# Designing a minibinder against a phage pyrophosphohydrolase

A cysteine lies between two aspartates on a helix of phosphoribosyl-ATP pyrophosphohydrolase from Caudoviricetes, with a stretch of mostly hydrophobic side chains just beyond. This surface is the site for a helical minibinder of 74 residues. Every structure and outcome below comes from computation, and none has been measured in an experiment.

Target sequence: MDKTISAWFTQSTPNPTSQNRSTQIGCHFEEVAEMVESLTGTSHLASLRLKEAREALHNLAELCKTDPGAVVVMDKDRLDFADSLCDQVVTAIGSGVFYKIDMLGAVNEVNDSNWSKFVDGKPVRDPNTQKITKGPHYFKADLTPFV

Starting binder: SLILEALSQFFRILELILGVPPSELARRQERRLRARQRGEDDDDDDDAADRFIDKFLRFFGGQVTPEMIREAAQ

Predicted starting complex, target first:
């Protein structure tokens, strides 16, 4: 398996700066905010808490993406940070499994879509924004077969 | 079993994430599970892959046996 998720990030950003690290953490918060948007509260209180959580996560994500180095992981906190990331991976898979989603198929599709952004296995960046552009063979992930 | 299928998917997803073969992960975790059953203290030098597996096994509340771990990696 050569085209892994970790290899994609290493290939895209081999020497990450503090801004790259903060932006990636912000992107992660944005994905959680989007997950919250997919949930429906079964009470007025639950609906309010979902709205509050989404707004807070989105705002934090925007700060992490726009303020260079807005968040950092201190050396003393690296183990707790890694531990939390592992828990997030496990609980994300578990959530999908409990809703009978084919998580293996879904994650493969997302990974294939991300790799399709590259040209000849290499990232192509917009010279003005430094964001990875979509190569000519890019395809958007379609998770319909897996849900 | 349903747990076996979930464990097999998890091993394959971890391979997709980290590039570590399921058979290697299964051997590491089978050894840790057997040591825990004997009340032995495990090594503190676990890498990230070992931590992922351990957290996943705990998510299932101890319903995973060493045989299930080995079988799921096949």
């Amino acid at each position: 398996m050569d085209k892994t998720i970790s290899a994609w990030f290493t290939q895209s950003t081999p020497n990450p700066t503090s801004q790259n690290r903060s932006t990636q953490i912000g992107c992660h918060f944005e994905e959680v905010a989007e997950m919250v948007e997919s949930l429906t509260g079964t009470s007025h209180l639950a609906s309010l808490r979902l709205k509050e959580a989404r707004e807070a996560l989105h705002n934090l994500a925007e700060l992490c993406k726009t303020d260079p180095g807005a968040v950092v992981v201190m050396d003393k906190d690296r183990l707790d940070f890694a531990d939390s990331l592992c828990d997030q991976v496990v609980t994300a898979i578990g959530s999908g499994v409990f809703y009978k989603i084919d998580m293996l198929g879904a994650v493969n599709e997302v990974n294939d879509s991300n790799w399709s952004k590259f040209v000849d296995g290499k990232p192509v960046r917009d010279p003005n924004t430094q964001k990875i552009t979509k190569g000519p063979h890019y395809f958007k992930a379609d998770l319909t077969p897996f849900v | 079993s349903l747990i076996l299928e979930a464990l097999s998917q998890f091993f394959r997803i971890l391979e997709l994430i980290l590039g570590v073969p399921p058979s290697e992960l299964a051997r590491r975790q089978e050894r840790r599970l057997r040591a825990r059953q004997r009340g032995e203290d495990d090594d503190d030098d676990d890498d990230a892959a070992d931590r992922f597996i351990d957290k996943f096994l705990r998510f299932f509340g101890g319903q995973v046996t060493p045989e299930m771990i080995r079988e799921a990696a096949q």

The binder approaches with its first and third helices. Each mutant is built on the best design so far and compared with it, and all mutations are in the binder.

1. Ile17Leu + Phe56Gln changes both helices. Ile17 hydrogen-bonds through its backbone to the target's Ser6, and Phe56 rests on the target's Val90. The model suggests that the pair leaves affinity lower than before. No reliable bound structure emerges. A polar glutamine may suit the valine poorly, but the two mutations cannot be judged separately here.

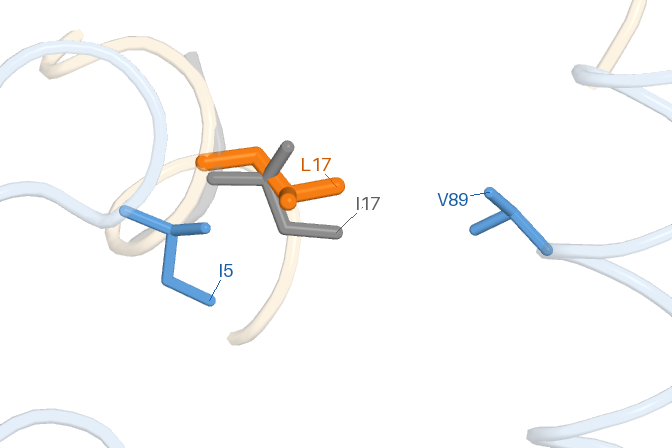
Ile17Leu near the target's Ile5 and Val89, with the old side chain in gray, the new one in orange and target residues in blue. Dashes in these pictures mark polar contacts in a single prediction; the description keeps to bonds found in a majority of the models.

2. In Leu16Met + Gly19Asn, the original leucine lies against the target's Met1, Val107 and Asn108 and shares a backbone hydrogen bond with its Ile5, while the loop glycine grazes its Thr4. Predicted binding worsens sharply. The model cannot place this mutant with confidence, so the cause could lie with the more flexible methionine, the larger loop residue or both.

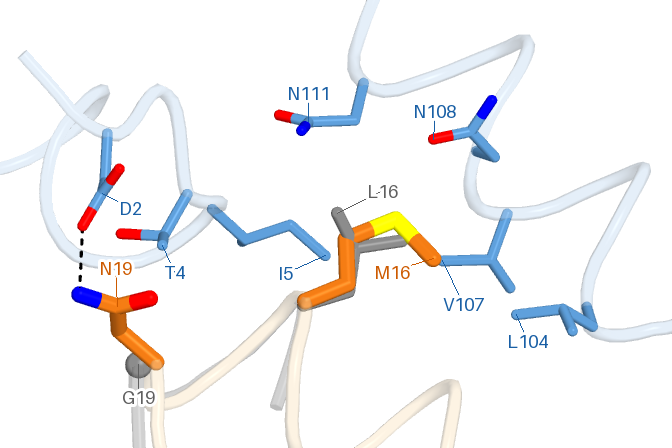
Leu16Met + Gly19Asn, with target residues including Thr4, Ile5, Val107 and Asn108.

3. Ile13Phe + Lys55Met replaces an isoleucine that contacts the target's Ile93, Met103 and Leu104, and a lysine that lies along its Cys86 and forms salt bridges with its Asp83 and Asp87. Following these mutations, the target is expected to be bound about as well as before. Phe13 additionally reaches the target's Val107, while Met55 touches both aspartates but has no charge to pair with them. A gain may be offsetting a loss.

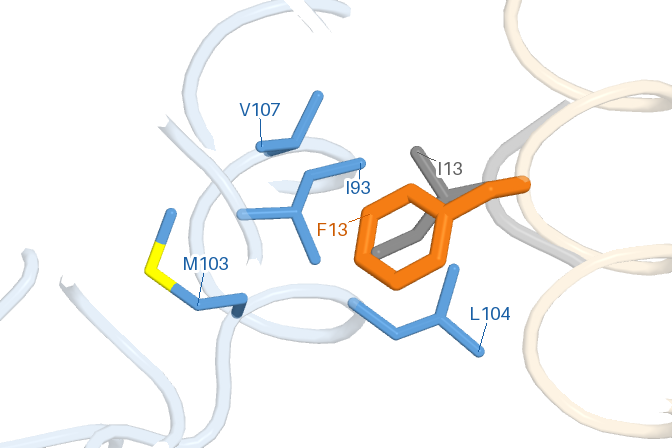
Ile13Phe beside the target's Ile93, Met103, Leu104 and Val107.

4. Ala35Arg falls in the binder's second helix, where the alanine has no lasting contact with the target. If it is made, predicted binding is comparable. The arginine finds no partner either, which probably explains why the added charge matters so little.

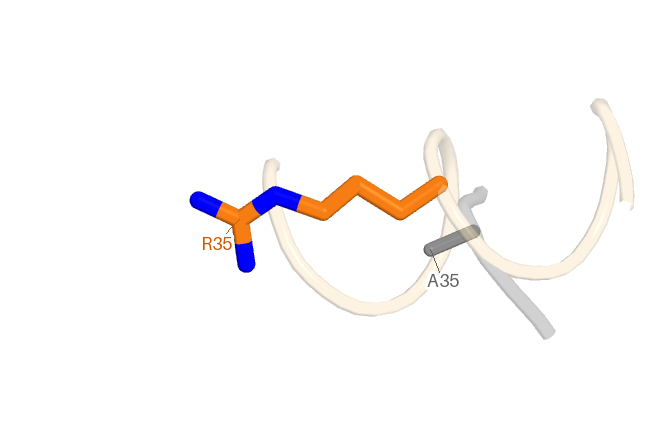
Ala35Arg, with no target residue near enough to draw.

5. Arg58Lys exchanges one positive side chain for another in the third helix, where the arginine makes no consistent target contact. The model suggests that affinity stays about where it was. The lysine also remains unengaged, and the arginine is kept.

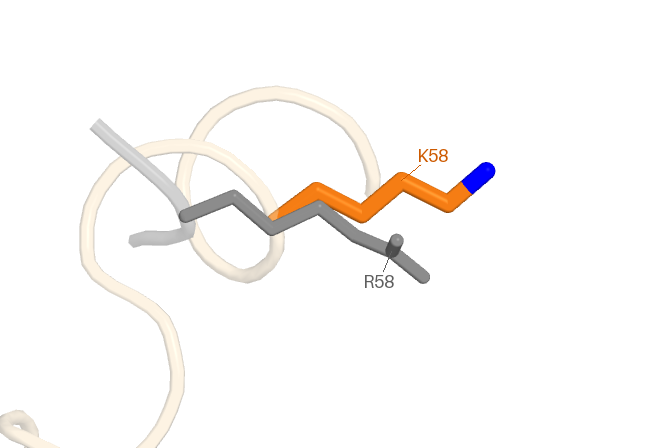
Arg58Lys, with no target residue in range.

6. Phe60Tyr adds a hydroxyl to a ring that has no stable contact with the target. Binding improves in the prediction, and this becomes the best design so far. Tyr60 brushes the target's Val90, Gly94 and Phe98. Elsewhere, the binder's Leu16 gains contact with the target's Ile5 and Asn111, and its Phe59 with the target's Asp87, although Lys55 loses its salt bridge to the target's Asp83. The benefit may come from a small shift in how the whole binder sits.

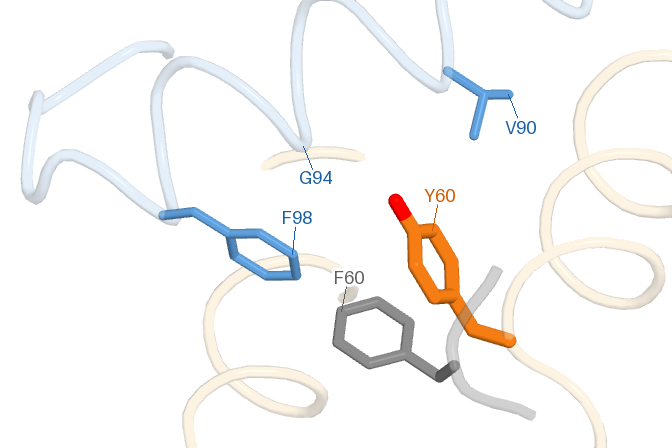
Phe60Tyr beside the target's Val90, Gly94 and Phe98.

7. Phe56Ser alters a residue that now only skims the target's Val90. Following this mutation, the target is predicted to be bound far worse, and no dependable bound arrangement is found. So light a contact hardly explains the drop. The ring may also support the binder's own fold, which a small polar serine would do poorly.

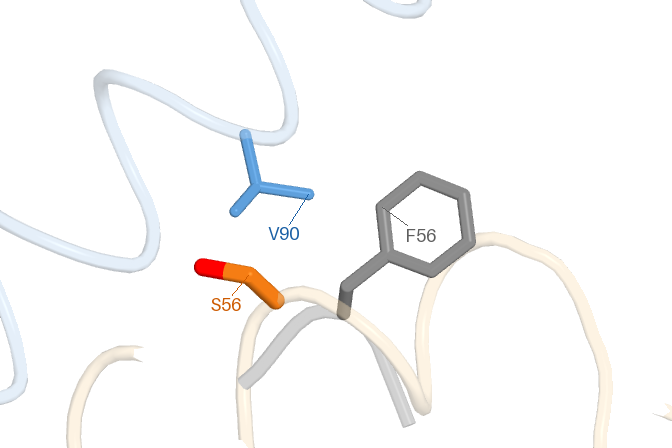
Phe56Ser next to the target's Val90.

8. Gly19Ala adds a methyl group to the loop residue that grazes the target's Thr4. With it, computed binding is comparable. Ala19 lightly touches the target's Met1 and Thr4, while the binder's Leu16 loses contact with that methionine. The loop seems to tolerate a small side chain without profiting from it.

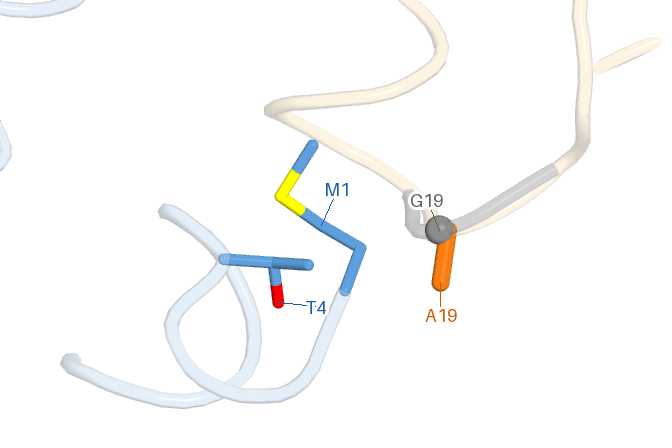
Gly19Ala near the target's Met1 and Thr4.

9. Ala6Gly removes a methyl group that sits against the target's Val97. The model suggests that affinity is essentially unchanged. Gly6 keeps only a faint contact with the valine, and the binder's Lys55 regains its salt bridge to the target's Asp83. The methyl appears to contribute little, though the alanine stays.

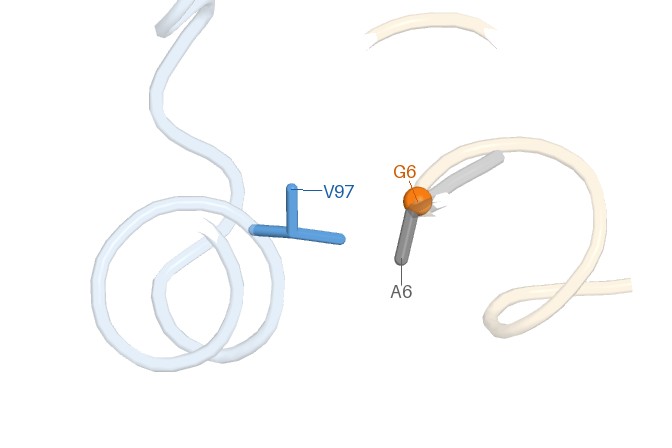
Ala6Gly beside the target's Val97.

10. Arg58Lys + Phe59His combines the earlier swap at the unengaged arginine with a change to the ring that contacts the target's Asp87, Val90 and Thr91. Predicted binding improves, and both mutations are carried forward. Lys58 forms a salt bridge with the target's Asp87, and His59 hydrogen-bonds to the same aspartate while keeping the valine and threonine contacts. Histidine plausibly suits this border between charged and hydrophobic surface. Arg58Lys alone made no difference on an earlier design, but histidine is never tried alone, so the gain belongs to the pair.

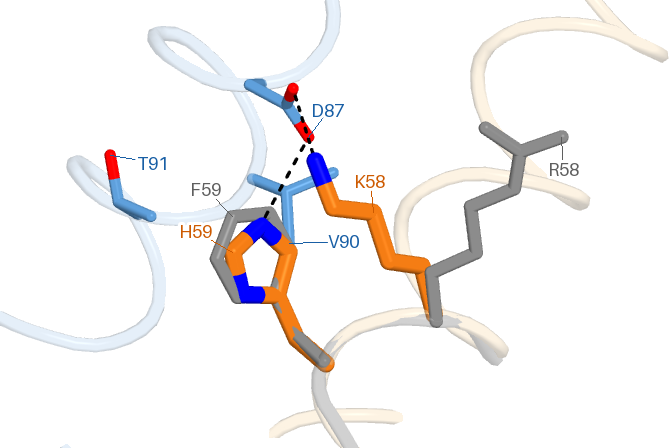
Arg58Lys + Phe59His with the target's Asp87, Val90 and Thr91.

11. Lys55Tyr replaces the lysine that runs along the target's Asp83, Cys86 and Asp87 and pairs with the last of these. Following the change, the target is expected to be bound less well. Tyr55 covers the same residues and hydrogen-bonds to the target's Asp83, but the salt bridge is gone, and the binder's His59 slips off the target's Val90. Since uncharged methionine was tolerated alongside Ile13Phe, the ring's bulk may matter as well as the lost charge.

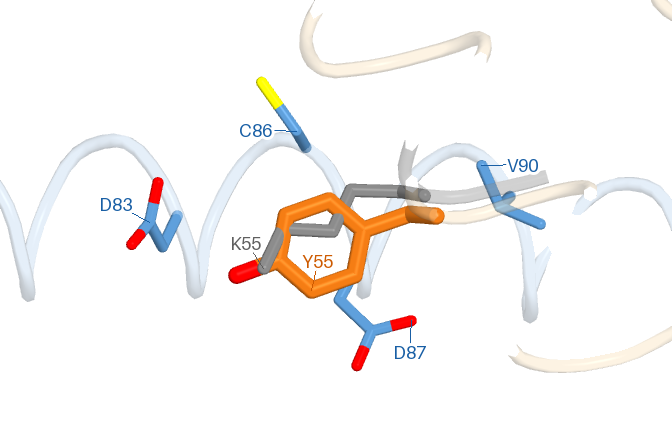
Lys55Tyr with the target's Asp83, Cys86, Asp87 and Val90.

12. Leu2Tyr sits at the start of the first helix, where the leucine nestles against the target's Val97 and Phe98. If it is made, modelled binding is poorer. Tyr2 gives up those contacts and hydrogen-bonds to the target's Lys100. An exposed hydrogen bond, competing with water, is probably a poor trade for hydrophobic packing.

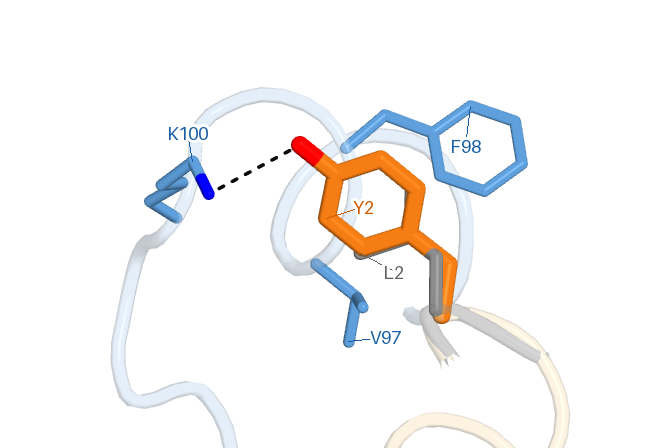
Leu2Tyr near the target's Val97, Phe98 and Lys100.

13. Gln9Met changes a glutamine that leans on the target's Val97 and hydrogen-bonds to the backbone of its Met103 and Leu104. The model suggests that this leaves affinity much lower. Met9 merely rests against the target's Met103, and the binder's Glu5 loses contact with the target's Val97. Methionine is similar in size but has no amide, so the missing hydrogen bonds are the likely cause.

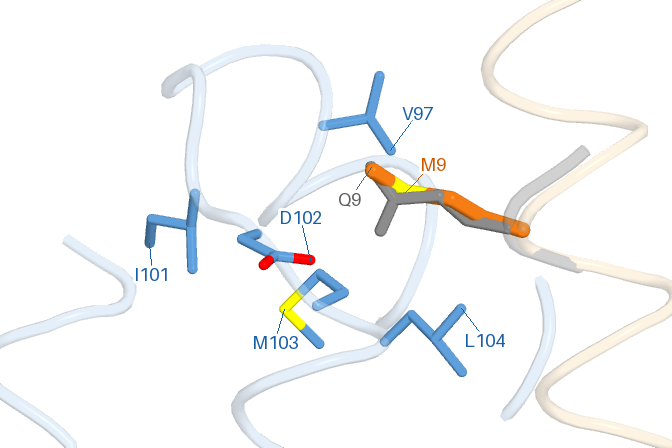
Gln9Met with target residues including Val97, Met103 and Leu104.

14. Ala6Ile enlarges a residue that now just grazes the target's Ile93 and Val97. Binding holds in the prediction. Ile6 fits against the target's Gly94, Val97 and Phe98, and the binder's Phe10 gains contact with the target's Val90 and Ile93. The added packing brings no clear advantage, and with glycine also tolerated, this position seems indifferent to size over that range.

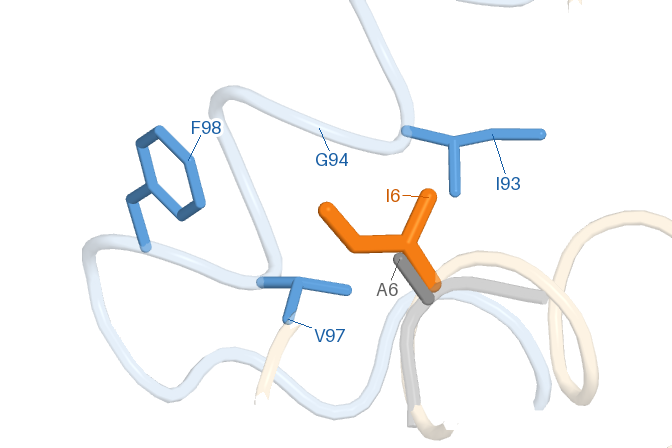
Ala6Ile beside the target's Ile93, Gly94, Val97 and Phe98.

15. Phe56Leu puts a smaller hydrophobic residue in place of the ring that skims the target's Val90. Following this mutation, the target is predicted to be bound much worse. Leu56 touches the valine just as lightly, but the binder's Lys58 loses its salt bridge to the target's Asp87, and His59 leaves the target's Thr91, even as the first helix gains contacts. Together with the serine result, this suggests that the large ring helps position the third helix.

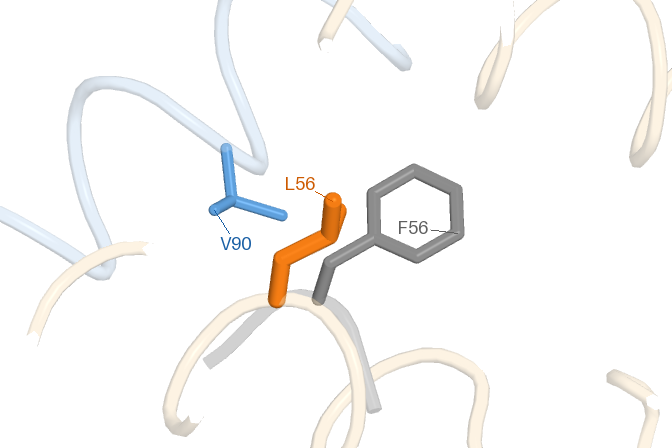
Phe56Leu next to the target's Val90.

16. Lys55Arg returns to the lysine that lies along the target's Asp83, Cys86 and Asp87, with a salt bridge only to Asp87. If it is made, predicted binding is better, and the mutation is kept. Arg55 still lies over the cysteine and pairs with both aspartates, while the binder's Tyr60 settles onto the target's Val90. Arginine's broad guanidinium group probably spans the two carboxylates more easily than lysine's single amine.

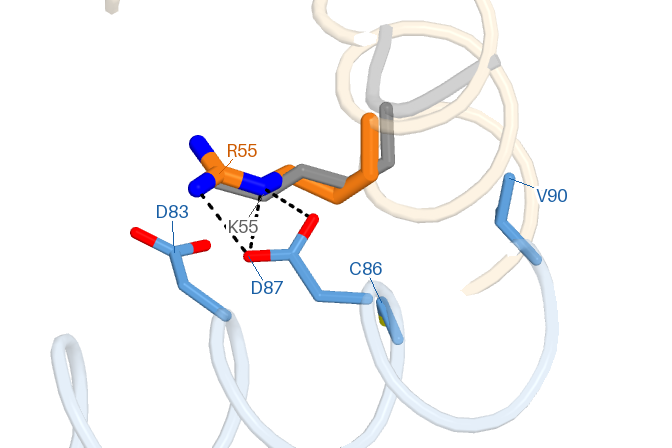
Lys55Arg with the target's Asp83, Cys86, Asp87 and Val90.

17. Gln29Met alters a second-helix residue that has no persistent target contact. The model suggests that affinity remains about the same. The methionine does not engage the target either, so it presumably has little to offer, and the glutamine stays.

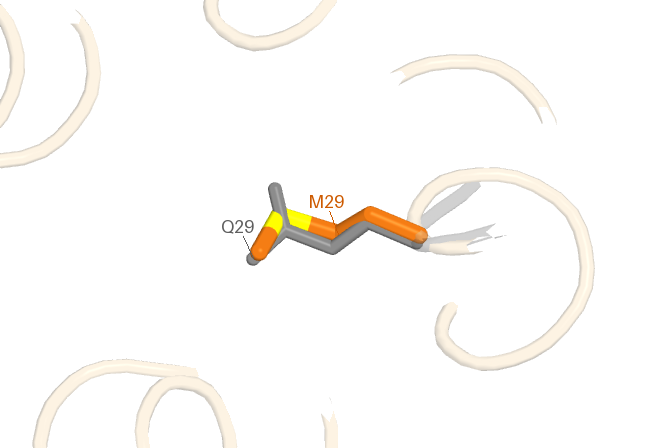
Gln29Met, with no target residue close enough to show.

The best design overall is mutant 16, carrying Lys55Arg + Arg58Lys + Phe59His + Phe60Tyr. It is predicted to bind far better than the starting design, and its interface is modelled with confidence.

Final binder: SLILEALSQFFRILELILGVPPSELARRQERRLRARQRGEDDDDDDDAADRFIDRFLKHYGGQVTPEMIREAAQ

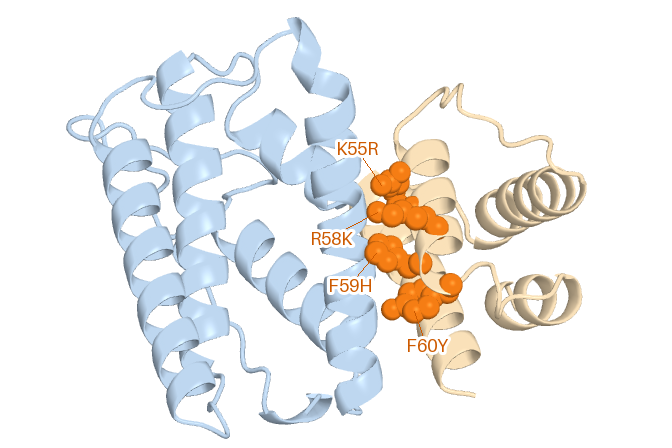
The final complex, with the target in pale blue, the binder in pale orange and the side chains that differ from the start as orange spheres.

At the target's acidic patch, the predictions favor positive and hydrogen-bonding side chains. The binder's Arg55 spans the target's Asp83 and Asp87 across Cys86, with Arg51 joining at Asp83, and Lys58 and His59 at Asp87.

Along the hydrophobic stretch, they favor Tyr60 and Phe56 by the target's Val90, Leu2 by its Phe98, and the amide of Gln9 against the backbone of its Met103 and Leu104. The binder's Phe10, Ile13 and Phe52 supply further nonpolar packing, while Leu16 and Ile17 make backbone bonds to the target's Ile5 and Ser6, though none of these is tested alone.

The computed results argue against shrinking the binder's Phe56, removing the amide at its position 9, or placing tyrosine at its positions 2 or 55. The changes tried at binder positions 6, 29 and 35, and alanine at 19, make little predicted difference.